# Fitting a two-helix minibinder to a DUF4136 domain

This site poses a problem of mixed chemistry: a helix bearing tyrosines and charged side chains lies beside acidic strands, polar loops and a proline-rich tail. A binder has to cover nonpolar surface while accommodating the charges around it. The target is a DUF4136 domain-containing protein from Insolitispirillum peregrinum, and the binder has 64 residues. Every structure and binding outcome here comes from computation, and none is measured.

Target sequence: MLRRVITGLAVLASSLLGACEDAPVSTVLYSSGQASTYLDYVASRGALLVEPLNNPFSVGQTWFSETLAGMVRNSISYRTLSTTGDERRAMETKFRLRFVFDPPDGYDPRQMCQGVAPAEHQTRDHLVVLAVFCNDGEMEAAVRGSVIYPNQPGDKQFEALINQMIRQMFAPPSPGGP

Starting binder: QEEEEEERRSSMSEREKEELKEFIRREYEERLRRAEETNDEEERERDLEELEQLERMLERIDRQ

Structure prediction before any mutation:
Amino acid sequence: MLRRVITGLAVLASSLLGACEDAPVSTVLYSSGQASTYLDYVASRGALLVEPLNNPFSVGQTWFSETLAGMVRNSISYRTLSTTGDERRAMETKFRLRFVFDPPDGYDPRQMCQGVAPAEHQTRDHLVVLAVFCNDGEMEAAVRGSVIYPNQPGDKQFEALINQMIRQMFAPPSPGGP
Amino acid sequence: QEEEEEERRSSMSEREKEELKEFIRREYEERLRRAEETNDEEERERDLEELEQLERMLERIDRQ
């Protein structure tokens, strides 16, 4: 009798914990403190341009860019923000969000705002993502993240990684220092 | 012809800078009002730090 009850509770607990096994990991590499204000300006003017500089998936680049833009929009649901993967539809092209996937060791994320994609990529057990918010050629914010390698952009762990990275990038500054 | 096109691009760039500066000035005024109204020292310090950031943004835009 007692063994059956304990087994049942363990199964329920395992189901809840299983939903978090593939949680993404991300960290802020750089923040000027100004990215959120610039994002608010872009949101007041039009769509934020989202540009993947490379593509780790076997999908078309146009579709990937728009899908990624949609994920970015969904990550910032507390703002009225439009996103696009098409430069012709972005109103404020000086401000843009760029992504690089599986960069080699030593790749400098500041190059992303210069439009310089890595010459090669380094695929691992985890997909590595760099995201940078650019003010023209200057980096306002950069986040690095990783997640167990997804099969396609629609996989939940990839969407979760993008959501987490973008929320970290544009989060309000933490209250006072030490 | 080239001068006219370049002047047109420059004019649009200057309009864009002025629009961005106006947006930042409005943010500055709102944040200043909050800093003057608050009785919370930590909130006031945070607001003052953000006001300094907004001033740096305006200066930076002028350099562009």

In the starting model, the binder's first helix presents Glu19, Leu20 and Phe23 to the target's helix, while its second contributes Met57 and Arg60. Each design alters the baseline, the best binder so far.

## The second helix and the target's loops

Within the binder, changing arginine 46 to phenylalanine does not appreciably alter predicted affinity. From the second helix, the arginine only grazes the target's Pro175, whereas the ring lies against Pro173, Ser174 and Pro175. Aromatic rings suit proline surfaces, but the added contact brings no clear gain, and the baseline stays.

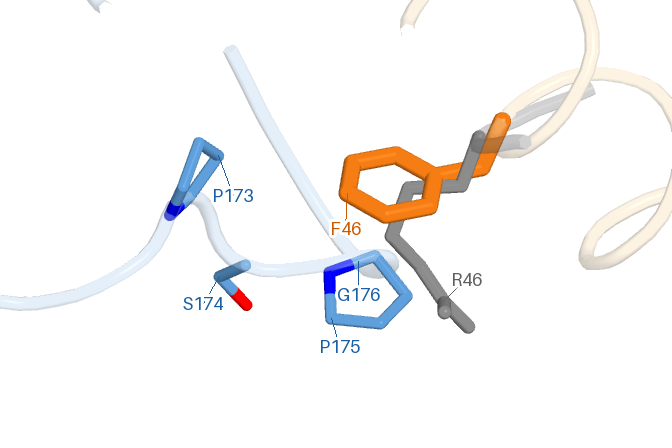
Arginine 46 to phenylalanine beside the target's Pro173 to Gly176, with the old side chain gray, the new one orange and target residues blue. Each close-up shows one of several predicted models, with close polar atoms joined by dashes; the text follows the consensus of the predictions, so the two can differ.

Bottom line on isoleucine 24 to glycine, arginine 56 to glutamate and arginine 60 to aspartate: much poorer predicted binding. The binder can no longer be placed reliably. Its Arg60 normally hydrogen-bonds to the target's Gln34 and forms salt bridges with Glu138 and Glu140, which an aspartate would repel. Ile24 and Arg56 make little or no contact, although glycine could destabilize the first helix.

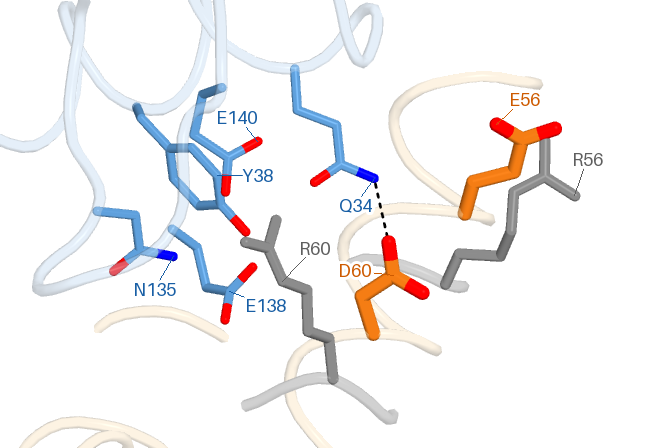
Arginine 60 to aspartate and arginine 56 to glutamate, with the target's Gln34, Glu138 and Glu140.

If arginine 46 to lysine, leucine 54 to isoleucine and arginine 60 to glycine are engineered into the second helix, the target is expected to find the binder a looser partner. Its placement is uncertain. The binder's Arg46 and Leu54 only brush the target's Pro175 and Thr37, respectively, so losing the Arg60 salt bridges is the likeliest cause, though it is not isolated.

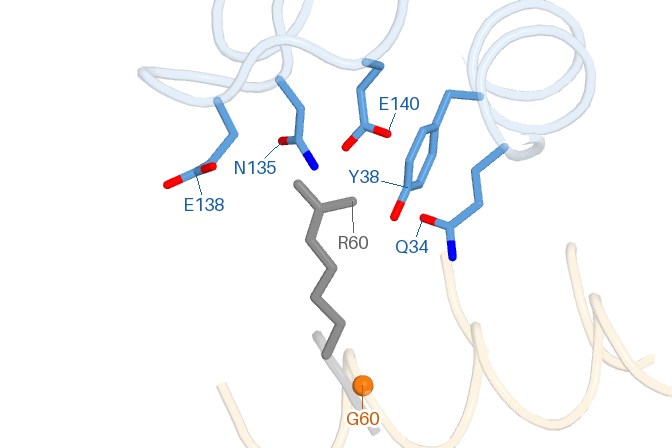
Arginine 60 to glycine, with the target's Gln34, Glu138 and Glu140.

## Along both helices

For glutamate 19 to tryptophan, the computed binding call is essentially unchanged from the baseline. This first-helix position trades a salt bridge with the target's Arg45 for packing against Tyr41 and Arg45, and the binder's Gln64 gains a hydrogen bond to the target's Lys94. The gains may simply offset the loss. The change is not kept.

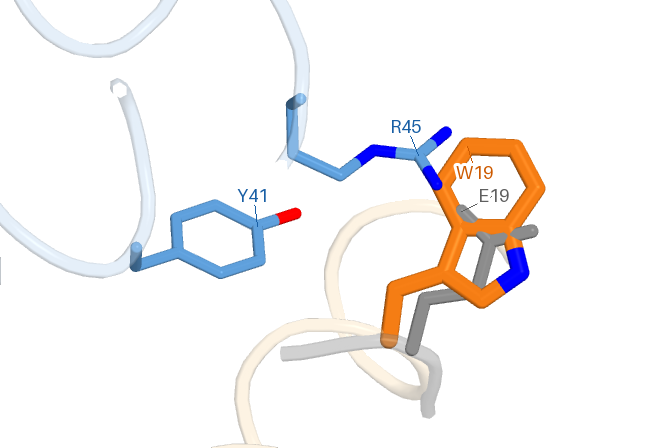
Glutamate 19 to tryptophan, with the target's Tyr41 and Arg45.

Carrying arginine 56 to serine, the binder is predicted to bind much like the baseline. Both side chains only skim the target's Gln34 from the second helix, suggesting that length and positive charge matter little here. Arginine stays.

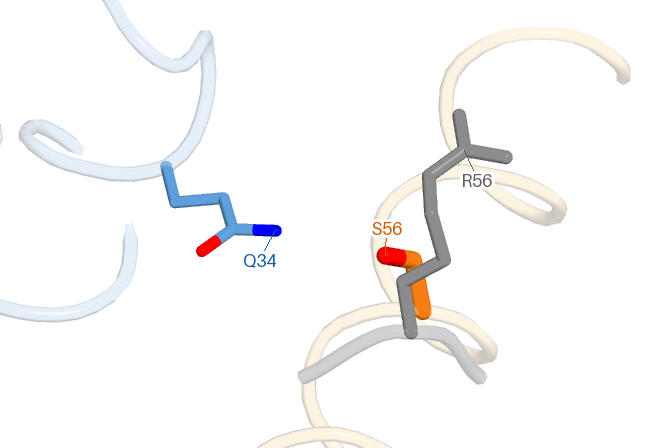
Arginine 56 to serine, with the target's Gln34.

Upon changing isoleucine 24 to valine, glutamate 50 to methionine and leucine 54 to isoleucine, the complex is predicted to form less readily. No dependable binding geometry emerges, and the old contacts do not explain why: the binder's Ile24 and Glu50 have no persistent partner on the target, and Leu54 is marginal. Altered packing within the binder is one possibility.

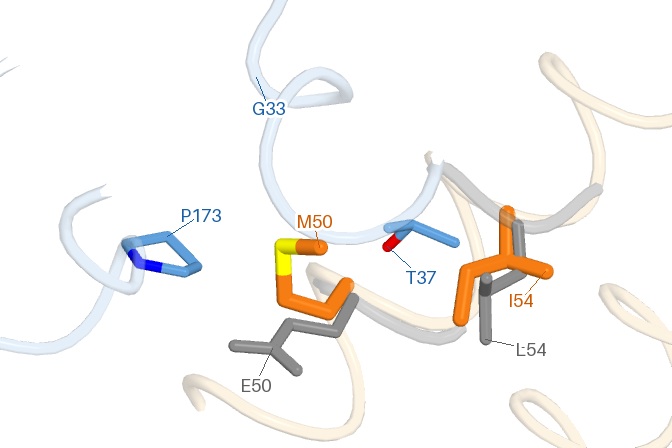
Glutamate 50 to methionine and leucine 54 to isoleucine, with the target's Gly33, Thr37 and Pro173.

Within the binder, changing glutamine 53 to histidine, methionine 57 to glutamine and glutamine 64 to glutamate sharply decreases predicted affinity. The docking becomes uncertain. The binder's Met57 normally nestles against the target's Gln34, Thr37 and Tyr38, where a polar amide may suit less well than a flexible, nonpolar chain. Both original glutamines make only glancing contacts, but their replacements could contribute.

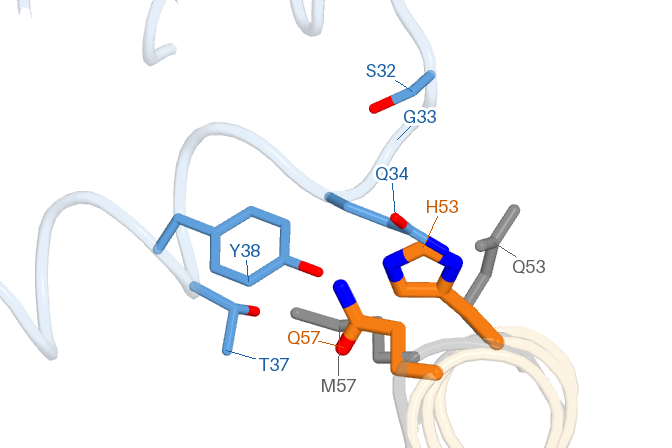
Methionine 57 to glutamine and glutamine 53 to histidine, overlaid on the earlier pose with the target's Gln34, Thr37 and Tyr38.

Bottom line on glutamate 19 to histidine, leucine 54 to alanine and arginine 56 to leucine: far poorer modelled binding. The binder has no convincing placement. It gives up the salt bridge to the target's Arg45, but so does the tolerated tryptophan, and positions 54 and 56 lie at the fringe of the interface. The contacts leave this drop unexplained.

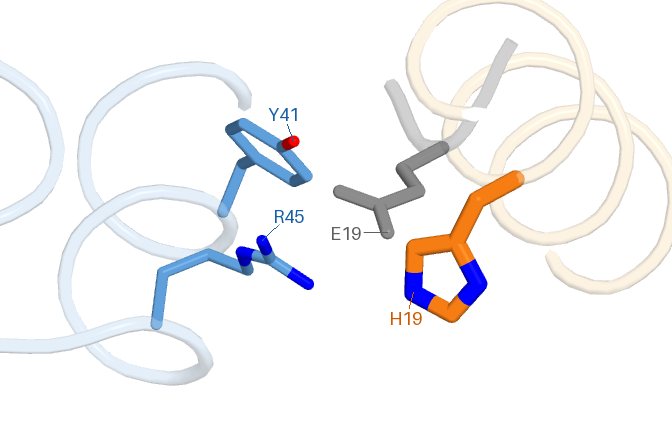
Glutamate 19 to histidine, overlaid on the earlier pose with the target's Tyr41 and Arg45.

## The face opposite the target's helix

If phenylalanine 23 to leucine, glutamate 50 to tyrosine and arginine 56 to lysine are introduced, the target is predicted to find the binder a much looser partner. The model cannot place it with confidence. The binder's Phe23 normally rests against the target's Asp40 and Tyr41, and leucine may not reproduce that broad, flat contact. The other changes affect peripheral positions but cannot be excluded.

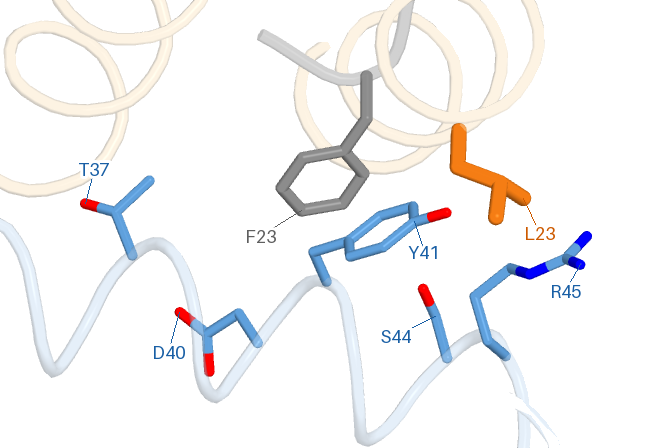
Phenylalanine 23 to leucine, with the target's Asp40, Tyr41 and Ser44.

For leucine 20 to lysine, arginine 56 to histidine and arginine 60 to tyrosine, the computed binding call is greatly weakened. The arrangement of the complex is unresolved. Lysine introduces a charge where the binder's Leu20 meets the rings of the target's Tyr38 and Tyr41, while tyrosine 60 cannot form salt bridges. Either could account for the loss.

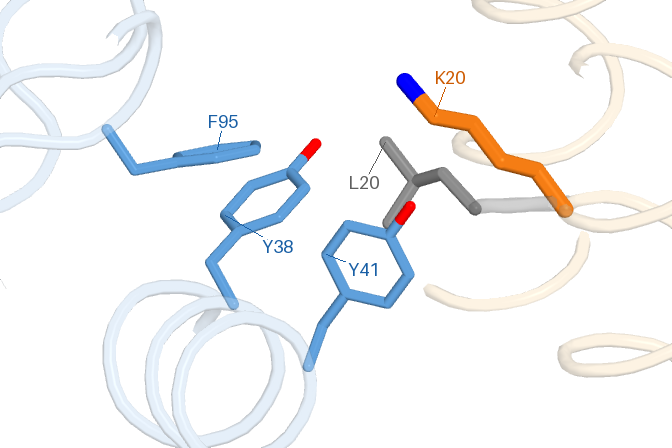
Leucine 20 to lysine, overlaid on the earlier pose with the target's Tyr38, Tyr41 and Phe95.

Carrying phenylalanine 23 to glycine alone, the binder is predicted to bind far worse than the baseline. It loses both the ring that covers the target's Asp40 and Tyr41 and any well-defined docking. This design isolates position 23, although glycine may weaken the helix as well as remove the contact.

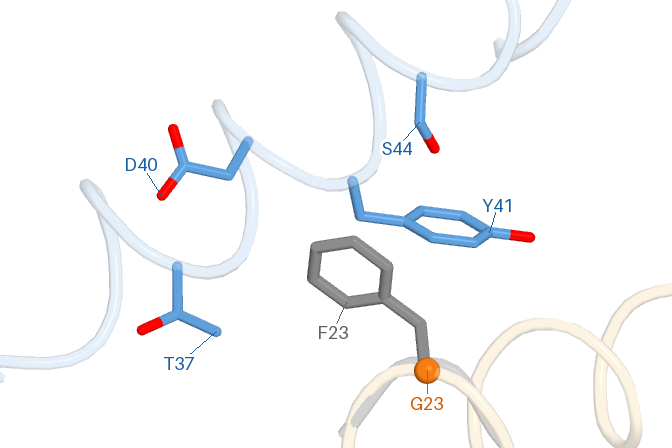
Phenylalanine 23 to glycine, overlaid on the earlier pose with the target's Asp40, Tyr41 and Ser44.

Upon changing phenylalanine 23, glutamine 53 and arginine 60 each to methionine, the complex is expected to form far less readily. Again the placement is unreliable. Methionine offers neither the ring that meets the target's Tyr41 nor the charge that pairs with Glu138 and Glu140, so nonpolar bulk may be an inadequate substitute at one or both positions.

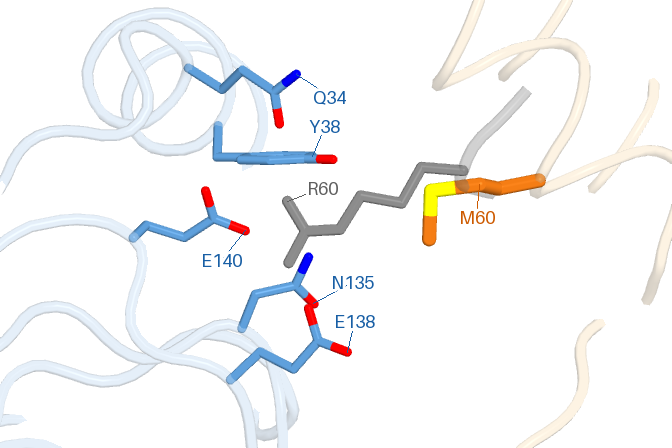
Arginine 60 to methionine, overlaid on the earlier pose with the target's Gln34, Glu138 and Glu140.

Within the binder, changing glutamate 19 to isoleucine leaves predicted affinity about the same. Like tryptophan, isoleucine replaces the salt bridge with packing against the target's Tyr41 and Arg45. This position apparently accepts either kind of contact. The starting sequence remains the baseline.

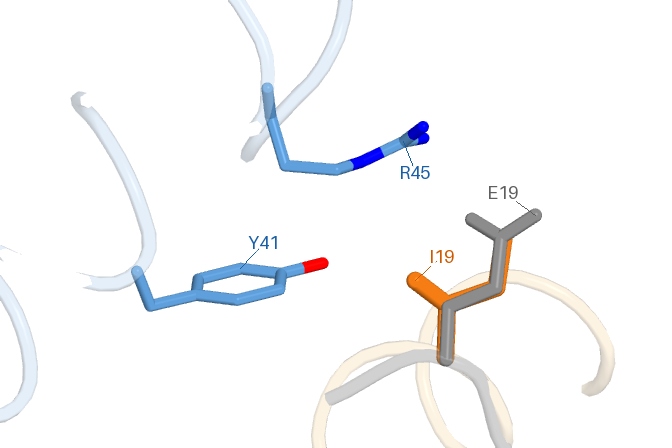
Glutamate 19 to isoleucine, with the target's Tyr41 and Arg45.

## The binder's ends and the surface around the target's Lys94

Bottom line on glutamine 64 to phenylalanine: improved predicted binding. At the binder's C-terminus, glutamine only brushes the target's Lys94 and Asn135, whereas phenylalanine settles against Asn135. A ring can lie flat against an amide, which may secure this end of the binder. This design becomes the baseline.

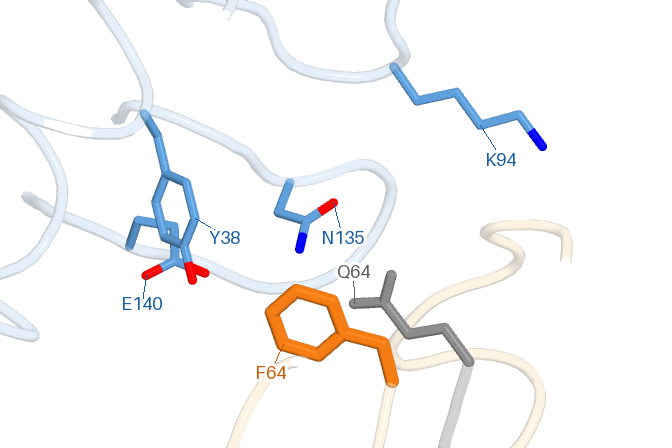
Glutamine 64 to phenylalanine, with the target's Lys94 and Asn135.

If methionine 12 to glutamine, leucine 20 to valine and arginine 60 to glutamate are added, the target is expected to find the binder a looser partner. The binder shifts. Its Val20 still meets the target's Tyr38, Tyr41 and Phe95, and now Lys94, but Gln12 loses methionine's light contacts with Lys94, Phe95 and Asn135. The binder's Ser11 also loses a backbone hydrogen bond to Lys94.

Glu60 keeps the hydrogen bond to the target's Gln34, but loses the salt bridges and the bond to Tyr38 seen in this baseline. Charge reversal is a plausible cause, and none of these changes is kept.

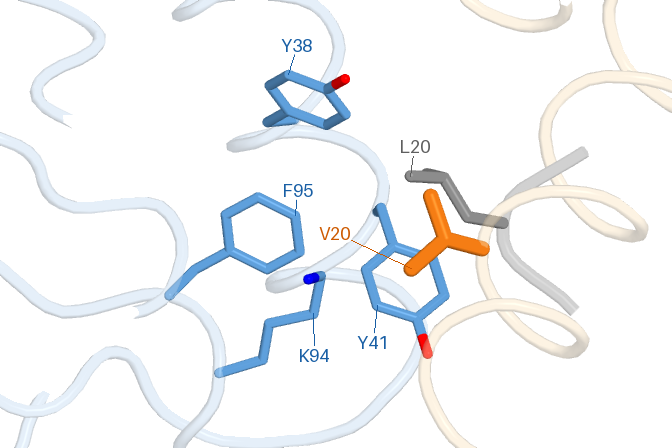
Leucine 20 to valine, with the target's Tyr38, Tyr41, Lys94 and Phe95.

For glutamate 7 to glycine, the computed binding call is improved relative to the baseline. Neither residue makes lasting target contact from the binder's N-terminal loop, and Ser11 loses its backbone hydrogen bond to the target's Lys94. The contacts do not explain the gain, though greater flexibility or reduced negative charge might. Gly7 joins Phe64 in the baseline.

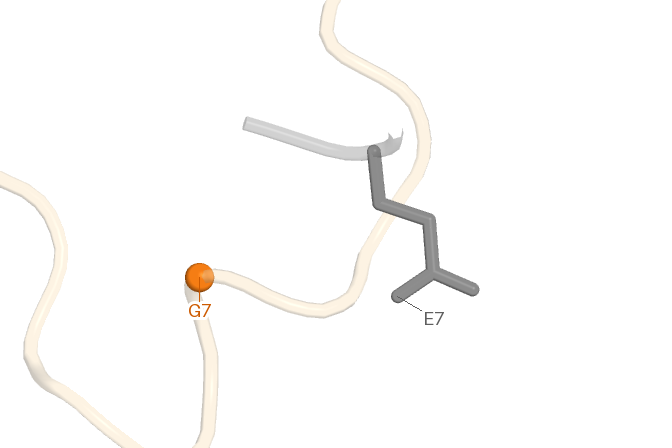
Glutamate 7 to glycine, with the old binder overlaid on the new pose and no target residue near enough to draw.

Carrying glutamate 5 to aspartate, methionine 12 to tyrosine and arginine 46 to phenylalanine, the binder is predicted to bind far better than the baseline. In the N-terminal loop, Met12 lies against the target's Lys94 and Phe95; tyrosine keeps the Lys94 packing and adds a hydrogen bond to Asn135, a pairing that suits its ring and hydroxyl. The binder's Phe46 again covers the target's Pro173 to Pro175, while position 5 stays out of steady contact.

Tyr12 is a plausible contributor, but Phe46 was tested alone only on the starting sequence, so the credit cannot be divided. All three changes are kept.

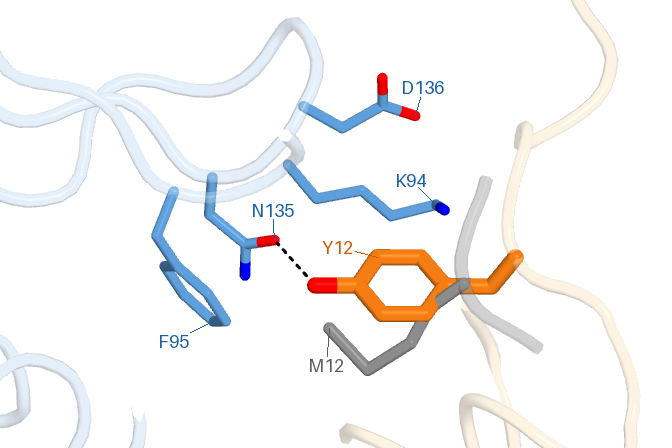
Methionine 12 to tyrosine, with the target's Lys94, Phe95, Asn135 and Asp136.

## The whole interface

That last design is the best overall, with a confidently modelled interface and predicted binding far better than the start. It carries Asp5, Gly7, Tyr12, Phe46 and Phe64.

Final binder: QEEEDEGRRSSYSEREKEELKEFIRREYEERLRRAEETNDEEEREFDLEELEQLERMLERIDRF

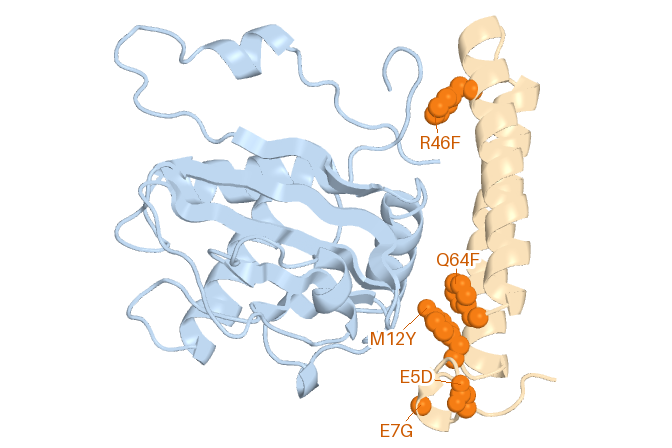
The final complex, with the target pale blue, the binder pale orange and side chains that differ from the start as orange spheres.

The predictions favor keeping the binder's central contacts: aromatic Phe23 against the target's Asp40 and Tyr41, nonpolar Leu20 against Tyr38, Tyr41 and Phe95, Met57 against Gln34, Thr37 and Tyr38, and positive Arg60 beside Glu138 and Glu140. Only position 23 is tested alone; the rest are inferred from combined changes.

Around that center, they favor a ring at binder position 64 against the target's Asn135, glycine at 7, and the combination containing Tyr12 and Phe46. In the final model, the binder's Ser11 also hydrogen-bonds to the target's Asp136, and its Glu16 pairs with Lys94. Binder position 19 tolerates glutamate, tryptophan or isoleucine, and 56 tolerates serine.

The predictions argue against removing the ring at binder position 23, introducing charge at 20 or polarity at 57, and neutralizing or reversing the charge at 60.